Fitting a nanobody to molybdenum cofactor guanylyltransferase

The site on this Sphingomonadales enzyme mixes helices and loops, with greasy side chains beside charges and exposed backbone. A binder must cover the nonpolar parts without stranding polar groups away from water. All structures and outcomes here are computed, and none comes from an assay.

The target sequence is MDKITATAIIAGGKGRRAGGNKAGLILAGKTLFDHAAALARGYTDRLLLVVRDDSADMAVCDMERIYDCEGINGPLAGIAAALDWGNANGCTHILALACDTPFLPADLLTGLYAADDGRSAVFAQYDDRLQPLASLWPVSAQAQLPAYISSGKMSVIGFGEHIGLIGAAWPQTAVNPFFNINDADDLFQAEQMFMLHLRNESG

The starting nanobody is QVQLQESGGGLVQPGGSLRLSCAASGTSSGLYFMGWYRQAPGKERELVASIIGFDATIYAESVEGRFTISRDNVKNTLYLQMNSLKPEDTAMYYCRDLYTDSWGQGTQVTVSS

Folding the sequences together gives this model.
């Protein structure tokens, strides 16, 4: 069975009302959004940018801009919009990504595919923690969304559990591939990961 | 467990070129956070070039414009193309997988007439 996956960048991640544009923070000469876009292009040909409204001015010519679903709060609103788009456009799956995880592994999609059973949400897992915005969704999940949100729940992990959730684990490494950059301190730590290893000899 | 094997070093005249290779085995995720480092006698090991994810690269100031890092995902091989070599590029060159903090055994580059 051939999989047809679109990658959806869910804008507005952590720090939703924080001052400044997190997606505009600069790591290694590129914005966090530029890193997310490069990852998305490496994963699939079909690319979605999911925004809450036009105040998130991140125009990219090779991505289709779509908007969070009304009546849903948080990242699930973006996943819902992507699932709707995927069904309307002949996809089998949606890969959901955030803007704030620039170190995602190149094999993310293949690793998630290996765990895919065609009906469950597959979440990357690292250090026993699920990564809800590094996740693969069958477009059939759209049909279960009304029942889930009628309970008043809006969490991405909760929706994954509602339809069936599989964790796909990545091994622990010196660099956390799912490290989030939320602010300048995280950005500094990320930059140090590459510079701190210039001297690899103790003593 | 990632295993790294460097090759392609040798003796070259100033102005010459070499291409280093690092064959990786183990996990397929290791080529997307990789680096080349070097250590000259009596000096600390230093970063030469690294790849961060799909297309972001970092180069040491001393090699920028002369060296190019690249990878071949089919062959699981990381490369360092070194052009316009100078005597100060003489060092043992090491491949490193940043995910696992794994190092190869190194390959010697010697630039002299």
């Amino acid at each position: 069975m051939d999989k047809i996956t679109a990658t959806a960048i869910i804008a507005g991640g952590k720090g939703r009302r924080a001052g400044g544009n997190k997606a505009g923070l600069i790591l290694a000469g590129k914005t966090l959004f530029d890193h997310a876009a490069a990852l998305a292009r490496g994963y699939t040909d079909r690319l979605l940018l999911v925004v809450r409204d036009d105040s998130a001015d991140m125009a990219v010519c090779d991505m289709e801009r779509i908007y969070d679903c009304e009546g849903i709060n948080g990242p699930l609103a973006g996943i819902a919009a992507a699932l709707d788009w995927g069904n309307a456009n002949g996809c089998t799956h949606i890969l959901a990504l955030a803007c704030d995880t620039p170190f995602l592994p190149a094999d993310l999609l293949t690793g998630l595919y290996a765990a895919d059973d065609g009906r469950s949400a597959v979440f990357a897992q690292y250090d026993d923690r699920l990564q809800p915005l590094a996740s693969l969704w069958p477009v059939s999940a759209q049909a279960q969304l009304p029942a889930y949100i009628s309970s008043g729940k809006m969490s991405v992990i909760g929706f994954g559990e509602h339809i069936g959730l599989i964790g796909a684990a990545w091994p622990q490494t010196a660099v956390n591939p799912f490290f989030n950059i939320n602010d300048a301190d995280d950005l500094f730590q990320a930059e140090q990961m590459f510079m701190l290893h210039l001297r690899n000899e103790s003593g | 467990q990632v295993q790294l094997q460097e090759s392609g070093g040798g003796l070259v005249q100033p102005g010459g070129s070499l291409r280093l290779s690092c064959a990786a085995s183990g996990t397929s995720s290791g080529l997307y956070f990789m680096g080349w480092y070097r250590q000259a006698p009596g000096k600390e090991r230093e970063l030469v070039a690294s790849i961060i994810g799909f297309d972001a690269t970092i180069y040491a100031e001393s090699v920028e414009g002369r060296f190019t890092i690249s990878r071949d995902n089919v062959k699981n091989t990381l490369y360092l193309q070194m052009n316009s070599l100078k005597p100060e590029d003489t060092a043992m060159y090491y491949c490193r997988d940043l995910y696992t903090d794994s190092w190869g055994q190194g390959t010697q580059v010697t630039v002299s007439s």

Numbering runs sequentially along each chain, without an antibody scheme. Residues written as a letter and number are the target's unless marked as the binder's. Every swap is in the binder, and each round builds on the running best.

Round 1 swaps Y to L at position 32 and F to L at position 33, both in CDR1, and S to P at position 50 in CDR2. The tyrosine touches A106, the phenylalanine F103 and F194, and the serine nothing consistently. Does this weaken or strengthen predicted binding? It strengthens it, and all three swaps carry forward. The leucines keep those partners and add P105 and V175 respectively, while the proline meets F194. Compact nonpolar groups probably suit this greasy patch, though no swap can take sole credit.

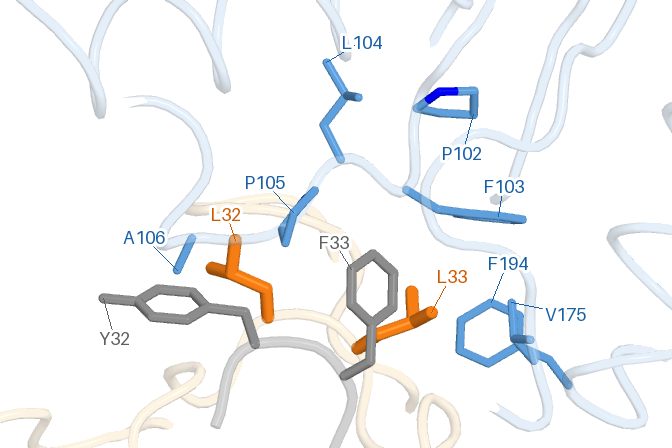
Y to L at position 32 and F to L at position 33 near target F103, A106 and F194, with old side chains gray, new ones orange and target residues blue. Only one of the repeated predictions is pictured each time, with dashes for its possible hydrogen bonds; the text goes by what most predictions agree on, which may be fewer bonds.

Round 2 swaps I to F at position 52, I to R at position 58 and, in CDR3, L to F at position 98. The first lies against L27, H35, F103 and F194, the second against A28, and the third against M193 and F194. Does this make a weaker binder? Yes, it is predicted to be far weaker. The rings add A28 and V175, and the arginine trades A28 for a salt bridge with E191. These contacts do not explain the loss.

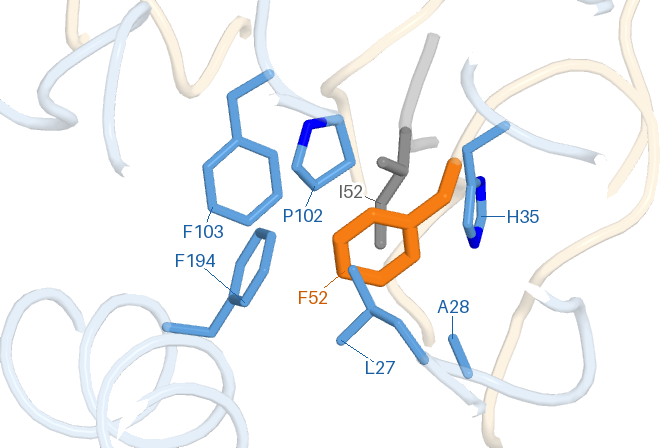
I to F at position 52, with target L27, H35, F103 and F194.

Round 3 swaps L to V at position 32, which touches P105 and A106, and I to L at position 58, which touches A28. Would you agree that this variant beats the running best? The prediction disagrees, finding it far worse, with no reliable placement on the target. Both swaps preserve greasiness, so reach or branching may matter.

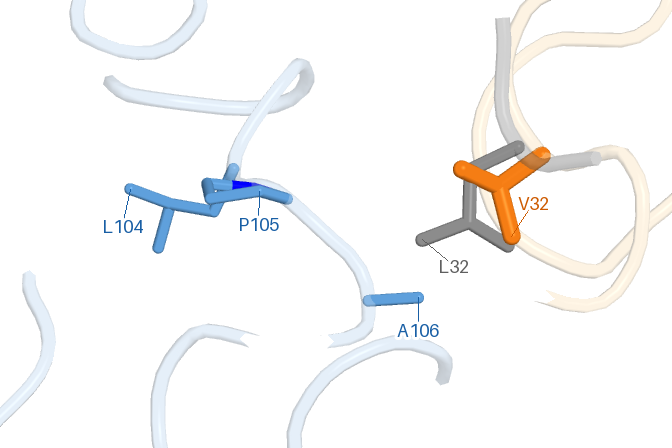
L to V at position 32, with target P105 and A106.

Round 4 swaps S to L at position 29 in CDR1, which grazes A106, and I to W at position 58, beside A28. Does this improve complementarity? Yes, predicted binding improves, and both swaps are kept. The leucine rests against P105 and P177 and makes a backbone-to-backbone hydrogen bond with A106. The tryptophan stays on A28, and binder T57 now bonds to that residue's backbone. Covering the proline rings plausibly contributes.

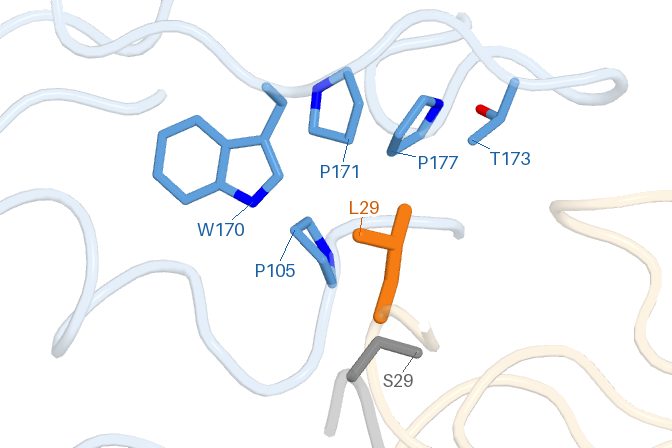
S to L at position 29, with target P105, W170 and P177.

Round 5 swaps M to Y at position 34, F to Q at position 54 and T to D at position 57. The methionine brushes F194, the phenylalanine covers L39 and G42, and the threonine bonds to A28 and touches K30 and H35. Does this compromise binding? Yes, severely in the prediction, and no convincing complex emerges. Putting a polar amide against a nonpolar helix face is one possible cause.

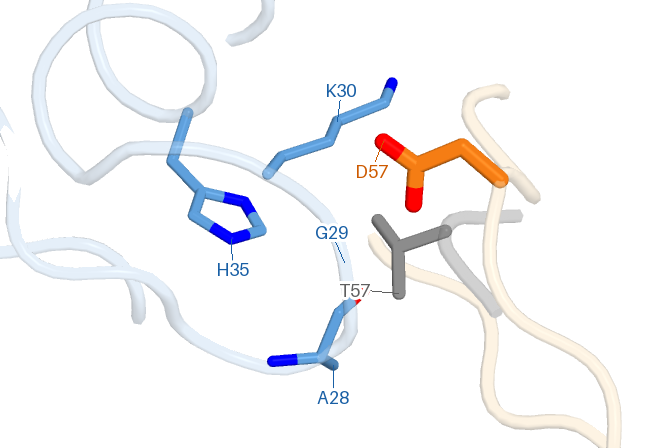
T to D at position 57, overlaid on the earlier design's pose, with target A28, K30 and H35.

Round 6 swaps F to G at position 54, over L39 and G42, and T to I at position 57, beside A28, K30 and H35. What is the expected effect? Binding is expected to diminish greatly, and the docking becomes uncertain. Glycine removes the ring and isoleucine removes a hydroxyl, so either could be responsible.

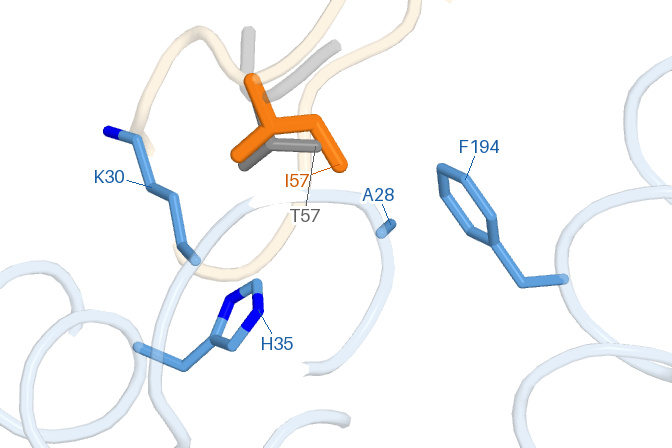
T to I at position 57, with target A28, K30 and H35.

Round 7 swaps T to I at position 57 and W to Q at position 58, both in contact with A28. Is predicted binding weakened or strengthened? It is strengthened, and this becomes the running best. The isoleucine only skims A28, while the glutamine stays against it. Elsewhere, binder Y37 meets L198, binder A56 meets K30, and binder R96 shifts a hydrogen bond from the backbone of M193 to that of F194. The gain may come from this resettling. Since isoleucine is tolerated here, losing the ring becomes the likelier problem in round 6.

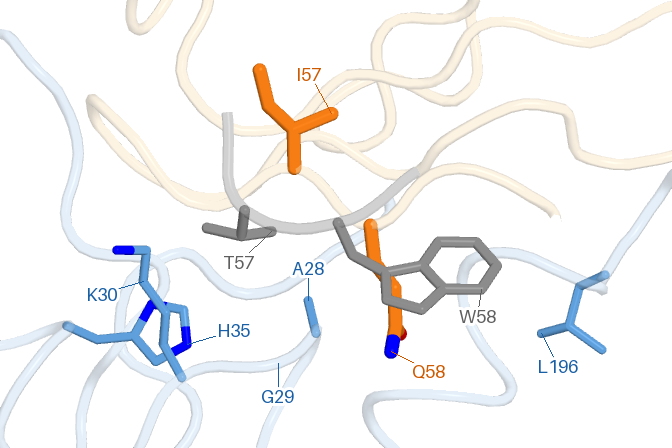
T to I at position 57 and W to Q at position 58, with target A28, K30 and H35.

Round 8 swaps Y to V at position 99 and D to N at position 101, both in CDR3. The tyrosine hydrogen-bonds to the backbone of F103 and L104, pairs its own backbone with A174 and V175, and touches P177. The aspartate brushes A174 and H197. Is the result a weaker binder? Yes, much weaker by prediction, without a dependable pose. Valine lacks the tyrosine's reach and hydroxyl, which seems the likelier cause.

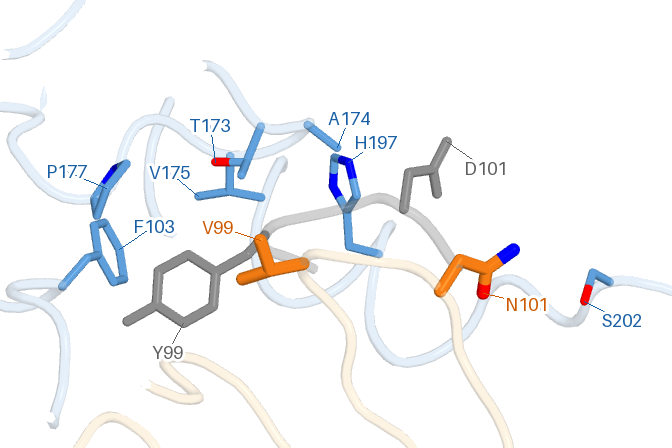
Y to V at position 99 and D to N at position 101, with target F103, A174, P177 and H197.

Round 9 swaps A to L at position 56, against K30, and D to E at position 101, near A174 and H197. Would you call this a better binder than the running best? No, it is computed to be far worse. The leucine meets A28 and H35, and the glutamate meets A174, but binder R96 loses its bonds to F194 and L196, and binder L47 leaves M195. The added bulk may push the nanobody off those contacts.

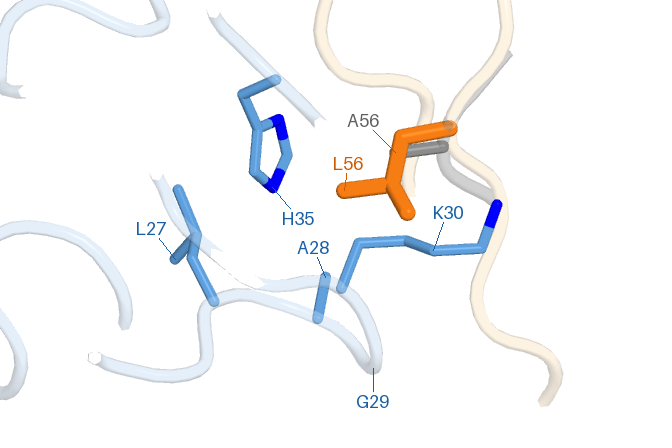
A to L at position 56, with target A28, K30 and H35.

Round 10 swaps L to I at position 29, against P105 and P177, and T to S at position 100, which skims T173 and A174. Does the fit improve? No, predicted binding worsens sharply, with no trustworthy arrangement. Branching nearer the backbone may disturb the bond to A106, although the serine could also matter.

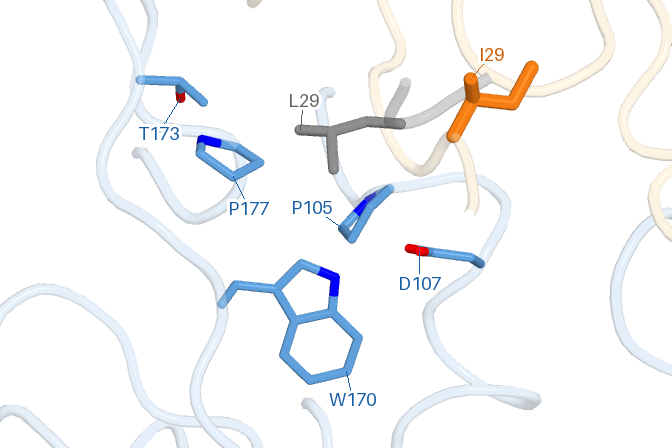
L to I at position 29, with target P105, W170 and P177.

Round 11 swaps I to L at position 51, which grazes F194, and R to P at position 96, which bonds to the backbone of F194 and L196. Is binding compromised? Yes, the predicted loss is large, and the model cannot place the binder securely. Proline donates no hydrogen bonds and may also distort the base of CDR3.

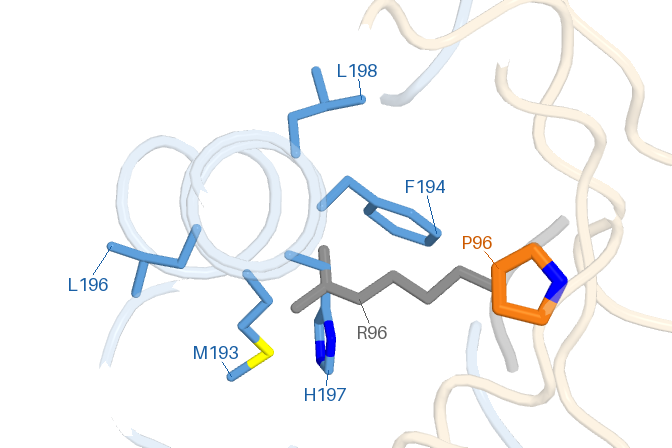
R to P at position 96, with target F194 and L196.

Round 12 swaps L to F at position 33 and I to M at position 52. Both touch F103 and F194, with the leucine also reaching V175 and the isoleucine L27 and H35. What should we expect? Binding is expected to fall steeply, and the pose is doubtful. This shared patch may be selective about shape, even though the starting design has phenylalanine at position 33.

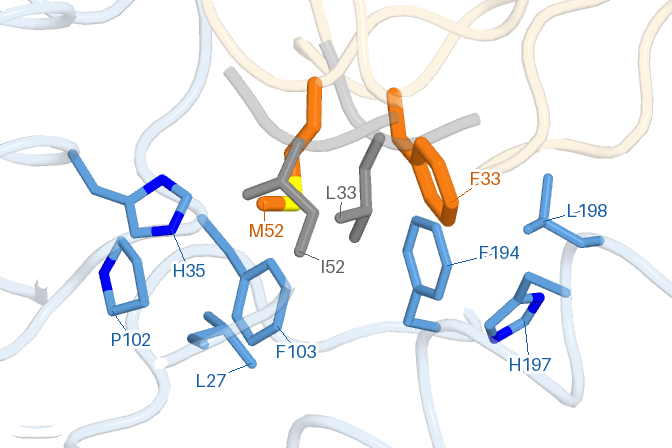
L to F at position 33 and I to M at position 52, with target L27, F103 and F194.

Round 13 swaps L to N at position 29, against P105 and P177, and L to I at position 98, against M193 and F194. Does predicted binding weaken or strengthen? It weakens greatly, leaving no clear docking. An amide is probably a poor cover for proline rings, though the altered branching at position 98 may share the blame.

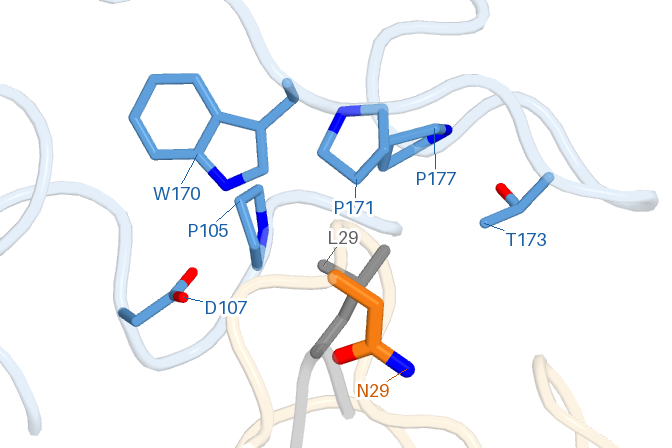
L to N at position 29, with target P105, W170 and P177.

Round 14 swaps R to G at position 96, bonded to F194 and L196, and D to E at position 101, near A174 and H197. Does this give a weaker binder? Yes, a far weaker one in the model. The glycine holds no lasting contact, and binder Y37 loses its bond to F194. The glutamate meets A174 and H197 but also approaches the like-charged E201. Lost hydrogen bonds and repulsion could both contribute.

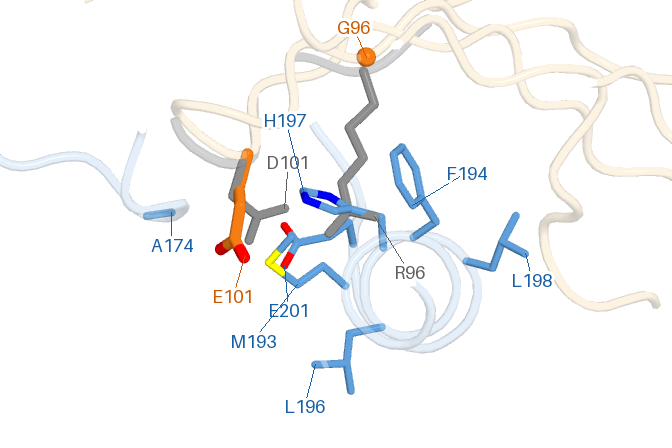
R to G at position 96 and D to E at position 101, with target F194, L196, H197 and E201.

Round 15 swaps D to Y at position 55, which forms a salt bridge with K30, and L to S at position 98, against M193 and F194. Do you agree that this outdoes the running best? The computation says it binds far worse, with no settled position. Giving up both a charge pair and nonpolar cover is a plausible reason.

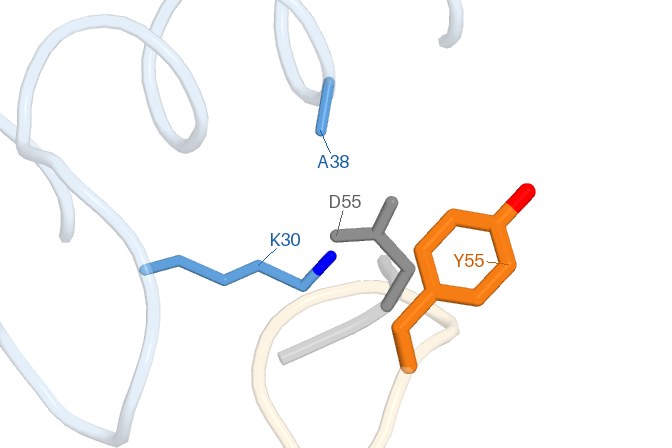
D to Y at position 55, overlaid on the earlier design's pose, with target K30 and A38.

Round 16 swaps L to Q at position 29, D to T at position 55 and A to N at position 56. The leucine touches P105 and P177, while the other two engage K30. Does complementarity improve? No, predicted binding is much worse, and no credible pose appears. The lost salt bridge and a polar group beside the prolines are both suspects.

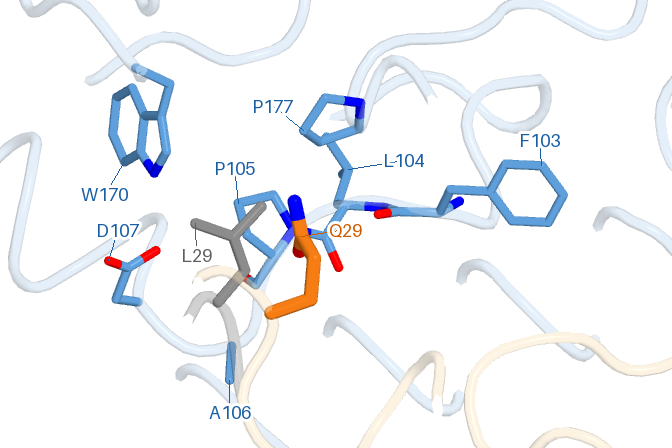
L to Q at position 29, overlaid on the earlier design's pose, with target P105, A106 and P177.

The best design overall comes from round 7 and includes the swaps retained from rounds 1 and 4. It is predicted to bind far better than the start, with a confidently modelled interface.

Its sequence is QVQLQESGGGLVQPGGSLRLSCAASGTSLGLLLMGWYRQAPGKERELVAPIIGFDAIQYAESVEGRFTISRDNVKNTLYLQMNSLKPEDTAMYYCRDLYTDSWGQGTQVTVSS

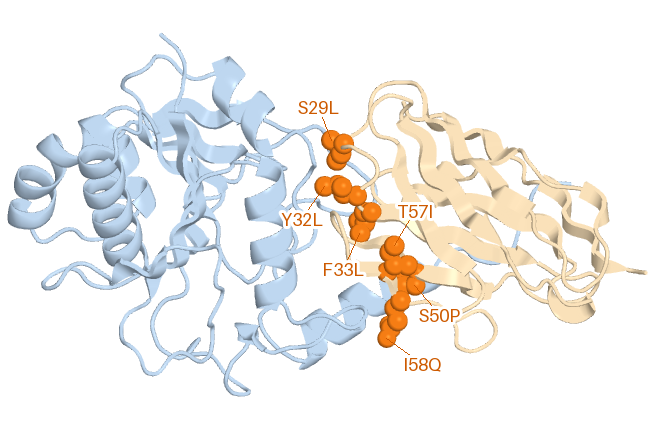
The whole final complex, with the target pale blue, the binder pale orange and side chains that differ from the start as orange spheres.

Because swaps always come in groups, the preferences at single positions are inferences. The predictions favor compact nonpolar side chains around F103 and F194, supplied by binder L33, P50, I52 and L98. They favor leucines at positions 29 and 32 along the P105 and A106 loop, and a ring at position 54 over L39 and G42. Binder Y99 and R96 anchor the interface to the target's backbone, binder D55 pairs with K30, and the framework covers M195 and L198. Positions 57 and 58 seem more accommodating.

The predictions argue against extra bulk around F194 or at position 56, polar replacements for the nonpolar contacts, a longer acid near E201, and removal of the hydrogen-bonding anchors or the K30 salt bridge. Even a similar side chain may fit poorly if it branches in a different place.